# Edits to a minibinder against CheW

The target was the chemotaxis protein CheW from Gammaproteobacteria.

Target sequence: MANEIRGIMIPVSKEKKVLLPNAIIAEVVSYDDIKKVDNAPDWLLGNINWRGYDIPLICYETLSTGKNLDGKITGRVAVIKALGDIEKMPYFAMLVEGVPRLQLVTQGDLQVHEMEDEENNAIASRVTIAEDMSEIPNIRYIEHILNVSLHS

Starting binder: QSASEPMAMSYEMALAAYATWFQSYLLLLRFAFERLGRNGRRRTRFRFLFDELEEDFEERFEEFLRRFRRFLEEEERRRRRRRRRRRRRR

Predicted starting complex, target first:
Amino acid sequence: MANEIRGIMIPVSKEKKVLLPNAIIAEVVSYDDIKKVDNAPDWLLGNINWRGYDIPLICYETLSTGKNLDGKITGRVAVIKALGDIEKMPYFAMLVEGVPRLQLVTQGDLQVHEMEDEENNAIASRVTIAEDMSEIPNIRYIEHILNVSLHS
Amino acid sequence: QSASEPMAMSYEMALAAYATWFQSYLLLLRFAFERLGRNGRRRTRFRFLFDELEEDFEERFEEFLRRFRRFLEEEERRRRRRRRRRRRRR
């Protein structure tokens, strides 16, 4: 049984980072244009072009808290490899608000925090590694609501 | 481009990549689940997420294996047709 994961800490707002396996990240890139999606919820910023794909861009902070980001967007995104139906949506993008950092995750390193039952389904877990707090996103839920929002 | 070679390489790459990042995400969730207290308020909800993802991974991996097996069978038929056209003795 593997006892360590090459992880990545991705800042998604001034206050919040997400923790994901490094293997799920296709690329961290700049973007120029966001093509708005009609009647999209606030967390679905629109579509961007990446390597010839039109992929949806989300703001995880808005998705997880309901609050929009203050001020200017930094202009970078993390392109994430989908877990679900990759023929329909092979990738999606998450807004980045800083410099992602590699983080080795071992079995004993995680401190897992209690969460209220009413908290957002987009959050799988809140964790701390060496005083560095982050959230593990619920990628399955995020892909589901993206599919609902893009195809309704 | 030959449909067999570009498709085979692309399919094998997709299968390997899918297994890699999906399994890494499952493992990260397992690490978090194992560190969650036995009576944690969201333990059942987290277990449900983990169980659903594990079932989804197994189902999708079996489908990839079935597609790969079909590809190999098609390659074998193509090889047999080439041999018959060459009319080998014996």

All structures and the effects of all edits were inferred from computational predictions, not measured.

## Trial 1: Ala17 to Gln, Phe31 to Met

Computed binding went up with Ala17 to Gln and Phe31 to Met, making this variant the incumbent, or best design so far. In the binder's first helix, Met31 kept the ring's contacts with target Asn3, Glu4, Ile5 and Val105 but gave up Thr106 and Gln107, the latter now met by binder Arg35. A flexible side chain may fit there better. Position 17 made no lasting contact, though neither edit was tested alone.

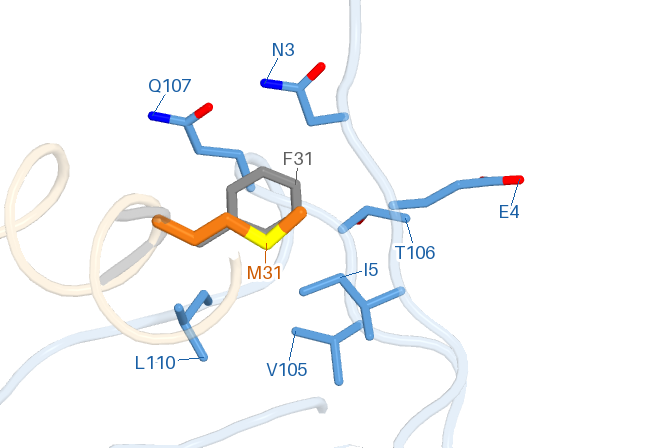
Phe31 to Met, with the old side chain gray, the new one orange, and target residues including Ile5 and Val105 blue. Dashes in these pictures mark polar contacts in a single prediction; only those that persist from model to model count as bonds in the text.

## Trial 2: Arg42 to Leu, Arg60 to Ser

Arg42 to Leu with Arg60 to Ser sharply decreased predicted affinity. In the binder's loop, Arg42 had lain along target Met115, Glu116 and Asp117 and hydrogen-bonded to the Ile123 backbone. Leucine, lacking charge and side-chain donors, only touched target Glu114 and Met115. In the second helix, Ser60 lost target Gly84 and Asp85, so both acidic patches lost an arginine.

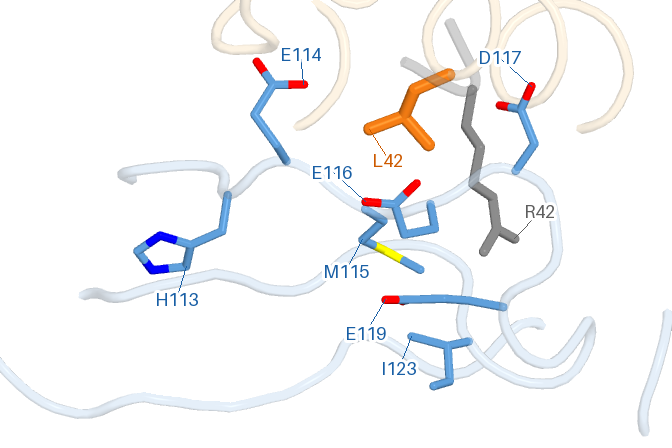
Arg42 to Leu beside target Met115, Asp117 and Ile123.

## Trial 3: Glu34 to Lys, Leu53 to Met

Glu34 to Lys and Leu53 to Met were together predicted to be neutral and were not kept. Lys34 rested against target Gln107 instead of hydrogen-bonding to it, while Met53 preserved the contact with target Arg140. The lost hydrogen bond seemed dispensable.

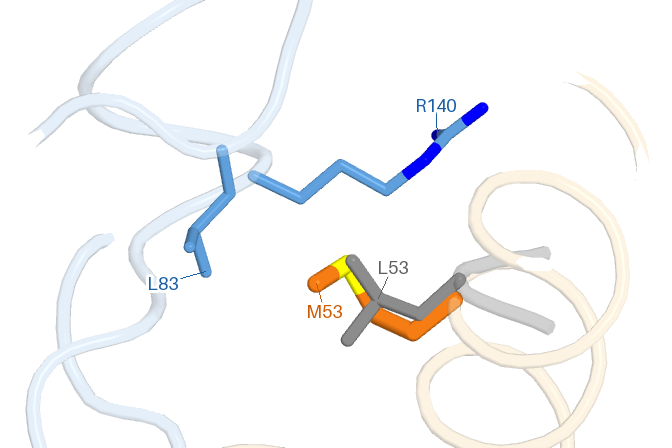
Leu53 to Met with target Leu83 and Arg140.

## Trial 4: Ala32 to Glu, Glu52 to Ala

With Ala32 to Glu and Glu52 to Ala, computed binding went down steeply, and the binder could not be placed reliably. Ala32 had grazed a mostly hydrophobic target patch including Leu110, Val112 and Ile136, probably a poor home for a charge. The other edit removed a salt bridge to target Arg140.

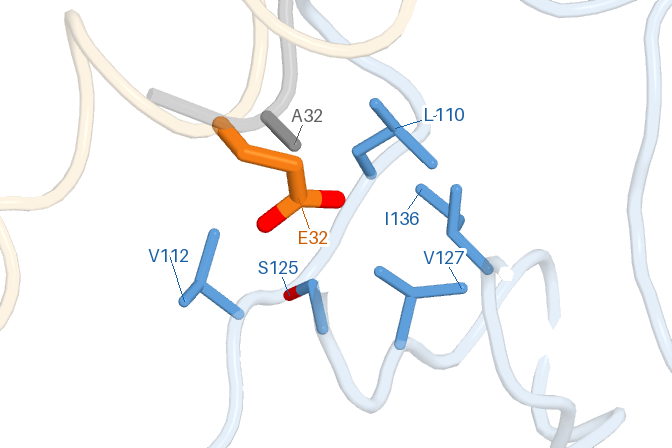
Ala32 to Glu near target Leu110, Val112 and Ile136.

## Trial 5: Leu28 to Gln, Leu49 to Val

Leu28 to Gln plus Leu49 to Val was predicted to be strongly deleterious, leaving no trustworthy complex. Leu28 had nestled among target Ile5, Leu19, Leu20, Pro21 and Ile136, where burying a polar amide would likely be costly. The shorter Val49 may also have fallen short of target Asn138 and Arg140.

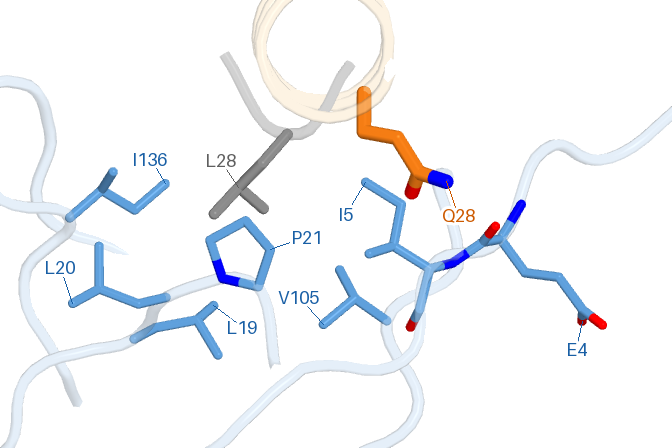
Leu28 to Gln, overlaid on the earlier pose, among target Ile5, Leu19 and Ile136.

## Trial 6: Ala32 to Val, Leu36 to Asn, Arg60 to Glu

Predicted affinity decreased greatly with Ala32 to Val, Leu36 to Asn and Arg60 to Glu. Val32 and Asn36 both touched target Val112, and Glu60 formed a salt bridge with target Arg140. However, the binder shifted, separating its Leu28 from target Leu19 and losing hydrogen bonds to target Ala82 and Glu114. Extra bulk at position 32 was one possible cause.

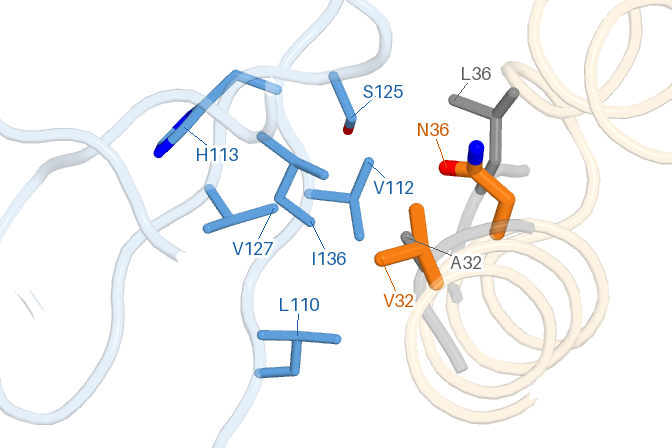
Ala32 to Val and Leu36 to Asn near target Leu110 and Val112.

## Trial 7: Met7 to Arg, Trp21 to Ala, Glu63 to Arg

Met7 to Arg, Trp21 to Ala and Glu63 to Arg left computed binding essentially unchanged, and the incumbent stayed. Trp21 had covered target Ala23, Ile24 and Lys81 and hydrogen-bonded to the Ala82 backbone; alanine retained only Ile24. Binder positions 7 and 63 had no consistent partners, suggesting the large ring contributed less than its contacts implied.

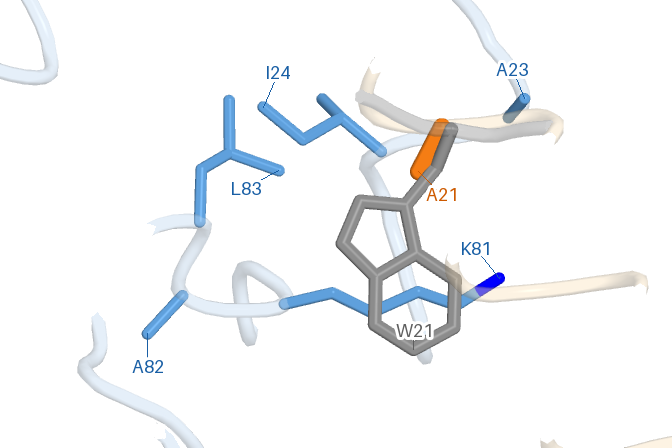
Trp21 to Ala with target Ile24, Lys81 and Ala82.

## Trial 8: Leu29 to Phe, Leu53 to Pro

Leu29 to Phe and Leu53 to Pro drove computed binding far down, with no dependable placement. Leu29 had only brushed target Ala124 and Ile136, and a ring may not have fitted. Proline could also have distorted the second helix where Leu53 had met target Arg140.

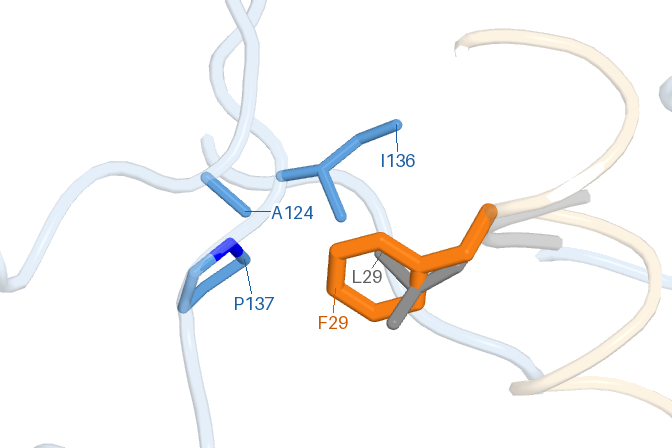
Leu29 to Phe near target Ala124, Ile136 and Pro137.

## Trial 9: Tyr25 to Trp, Ala32 to Leu

The pairing of Tyr25 to Trp with Ala32 to Leu was predicted to be highly deleterious, and the complex became uncertain. Tyr25 had sat against target Leu20, Pro21, Leu83 and Ile139 while hydrogen-bonding to the backbone of Pro137 and Ile139. Tryptophan lacks its hydroxyl, and either enlarged side chain might have crowded the interface.

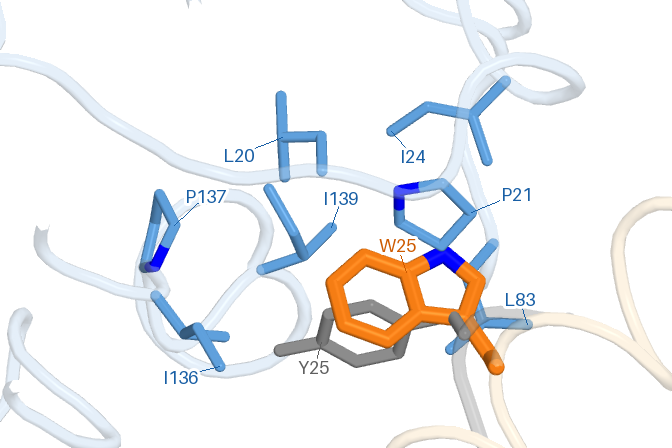
Tyr25 to Trp among target Leu20, Pro137 and Ile139.

## Trial 10: Arg35 to Ser, Arg41 to His

Predicted affinity decreased after Arg35 to Ser and Arg41 to His. Ser35 hydrogen-bonded to target Gln107 and still to the Leu110 backbone, but lost Val112. His41 kept the backbone bond to target Glu114 but not the salt bridge to Glu116. Binder Arg42 and Arg45 also lost hydrogen bonds, suggesting that these polar contacts depended on one another.

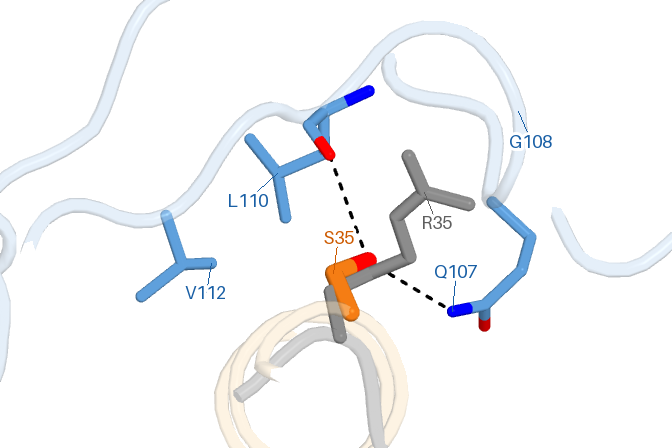
Arg35 to Ser beside target Gln107, Leu110 and Val112.

## Trial 11: Tyr25 to Met, Arg42 to Phe, Leu53 to Asn

Computed binding went down drastically with Tyr25 to Met, Arg42 to Phe and Leu53 to Asn. No reliable structure emerged, but the first two edits removed groups that had bonded to the target backbone at Pro137, Ile139 and Ile123. The third replaced a nonpolar contact with target Arg140. Any could have contributed.

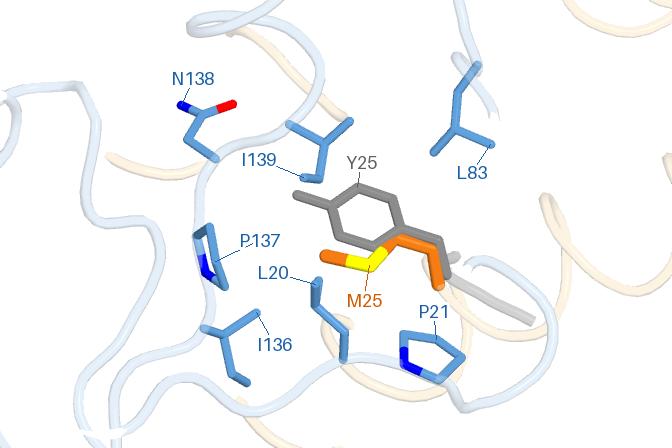
Tyr25 to Met with target Leu83, Pro137 and Ile139.

## Trial 12: Arg42 to Asn, Phe46 to Asn, Glu52 to Tyr

Together, Arg42 to Asn, Phe46 to Asn and Glu52 to Tyr were predicted to be deleterious. Asn42 disengaged, Asn46 merely skimmed target Ala124 where phenylalanine had leaned on Ser125, and binder position 52 lost its salt bridge to target Arg140. Binder Arg45 took over the bond to target Ile123 while giving up Asp117 and Asn121, perhaps compensating in part.

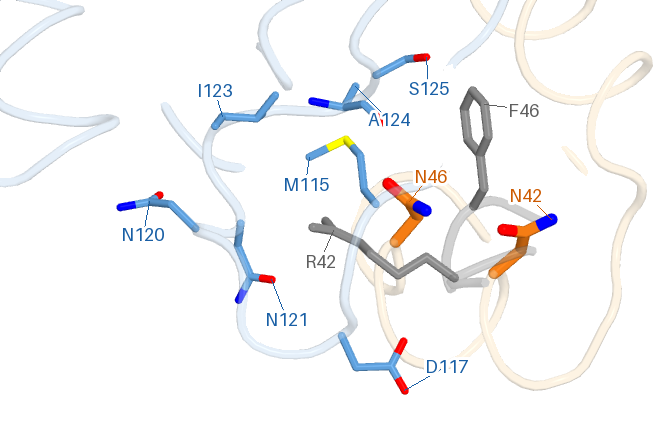
Arg42 to Asn and Phe46 to Asn near target Asp117, Ile123 and Ser125.

## Trial 13: Phe46 to Ile, Leu49 to Tyr

Phe46 to Ile with Leu49 to Tyr decreased predicted affinity. Ile46 hardly reached target Ser125, and Tyr49 exchanged target Arg140 for Ala124. Binder Arg45 gained hydrogen bonds, but Arg41 and Arg42 loosened their hold on target Glu114, Glu116 and Asp117. The new bonds apparently did not repay these losses.

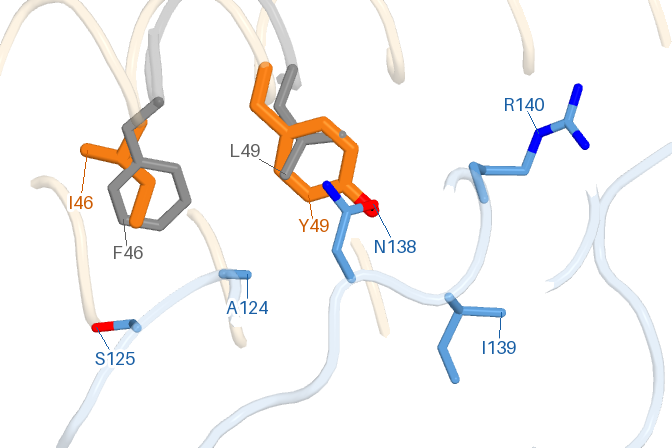
Leu49 to Tyr and Phe46 to Ile beside target Ser125, Asn138 and Arg140.

## Trial 14: Tyr25 to Ala, Arg35 to Gln, Arg67 to Lys

A large decrease in predicted affinity followed Tyr25 to Ala, Arg35 to Gln and Arg67 to Lys, leaving the binder's position unresolved. Alanine removed both ring and hydroxyl, probably leaving a gap near target Leu20 and Ile139. The arginines' contacts with target Val112 and Glu87 may also have suffered.

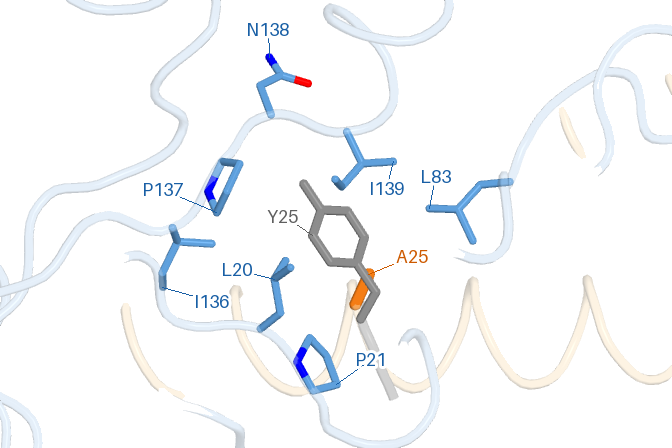
Tyr25 to Ala among target Leu20, Pro21 and Ile139.

## Trial 15: Tyr18 to Phe, Phe22 to Asp, Leu27 to Arg

Tyr18 to Phe, Phe22 to Asp and Leu27 to Arg were jointly predicted to be severely deleterious, with no credible complex. Phe22 had touched target Leu83, and Leu27 target Ile5, so placing charges against these hydrophobic residues was a plausible cause. Position 18 also lost the hydroxyl that had bonded to the target's Leu83 backbone.

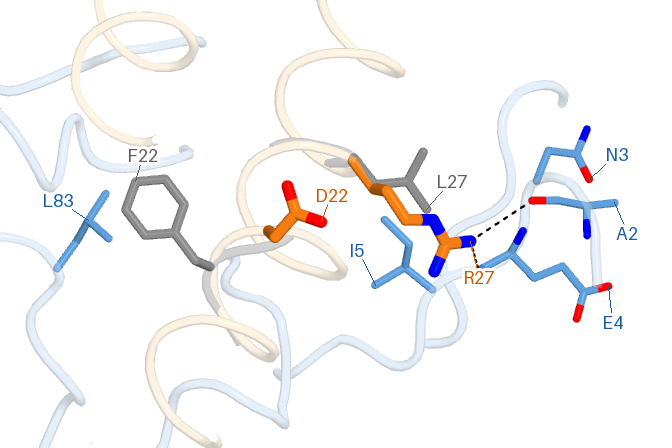
Leu27 to Arg and Phe22 to Asp with target Ile5 and Leu83.

## Trial 16: Tyr18 to Phe, Ser24 to Ala, Glu63 to Arg

With Tyr18 to Phe, Ser24 to Ala and Glu63 to Arg, computed binding went up, and all three entered the incumbent. Phe18 stayed against target Leu83 without the hydrogen bond or the Ile86 contact. Ala24 offered target Pro21 a less polar neighbour. Arg63 gained a salt bridge to target Asp85 and a bond to the Gly84 backbone. Better charge matching may have helped, although Arg63 had found no partner in trial 7.

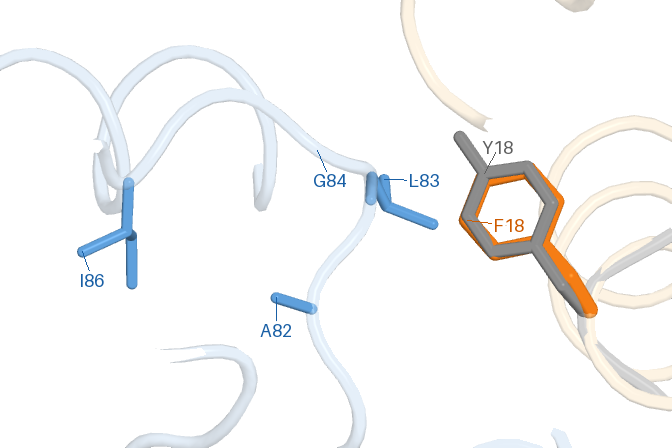
Tyr18 to Phe beside target Leu83 and Ile86.

## Trial 17: Leu28 to Ala, Arg63 to Tyr

Predicted affinity decreased steeply with Leu28 to Ala and Arg63 to Tyr, and the placement was unreliable. Alanine presumably underfilled the hydrophobic site around target Leu19 and Ile136, while tyrosine could not keep the salt bridge to target Asp85.

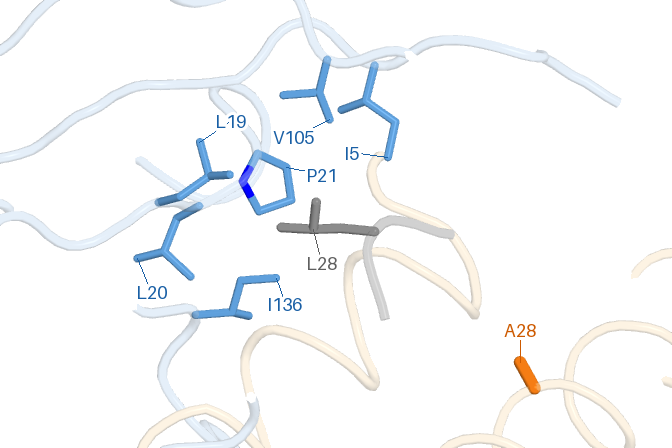
Leu28 to Ala, overlaid on the earlier pose, among target Leu19, Leu20 and Ile136.

## Trial 18: Ser4 to Leu, Trp21 to Ala

Ser4 to Leu with Trp21 to Ala was predicted to be beneficial, and both were kept. Position 4 had no stable target partner. Ala21 lost the bond to target Ala82 but this time retained Ala23, Ile24 and Lys81. Binder Phe18 moved from target Leu83 onto Lys81, Ile86 and Pro90. Removing tryptophan may have made room for this move, which the tethered Tyr18 of trial 7 did not make, but other edits also differed.

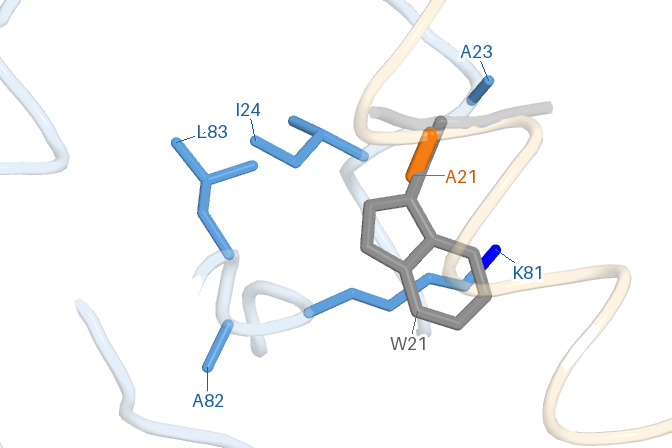
Trp21 to Ala near target Ala23, Ile24 and Lys81.

## What CheW wants from a binder

The trial 18 design was the best overall, with predicted affinity far above the start and a confidently modelled interface. It combined the edits of trials 1, 16 and 18.

Final binder: QSALEPMAMSYEMALAQFATAFQAYLLLLRMAFERLGRNGRRRTRFRFLFDELEEDFEERFERFLRRFRRFLEEEERRRRRRRRRRRRRR

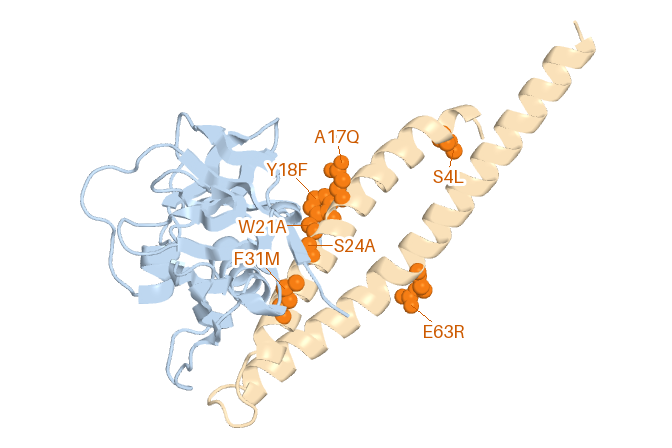
The final complex, with CheW pale blue, the binder pale orange, and side chains changed from the start as orange spheres.

The predictions favored a first helix with Tyr25 supplying a ring and hydrogen bonds to the target backbone, and Leu28 filling the neighbouring hydrophobic site. Around these, the best binder had nonpolar Phe18, Phe22, Leu27 and Met31, with small alanines at 21, 24 and 32.

They also favored binder Arg35 beside target Val112, and binder Arg41, Arg42 and Arg45 along the target's acidic loop. In the second helix, Leu49, Leu53 and Asp56 suited target Arg140, while binder arginines at 60 and 63 suited the region around target Asp85.

Because edits always came in groups, individual effects remained inferences. The predictions disfavored variants that replaced binder Tyr25, Leu28, Arg42, Phe46, Glu52 or Arg60, enlarged Ala32, put charges against hydrophobic patches, or introduced proline into the second helix.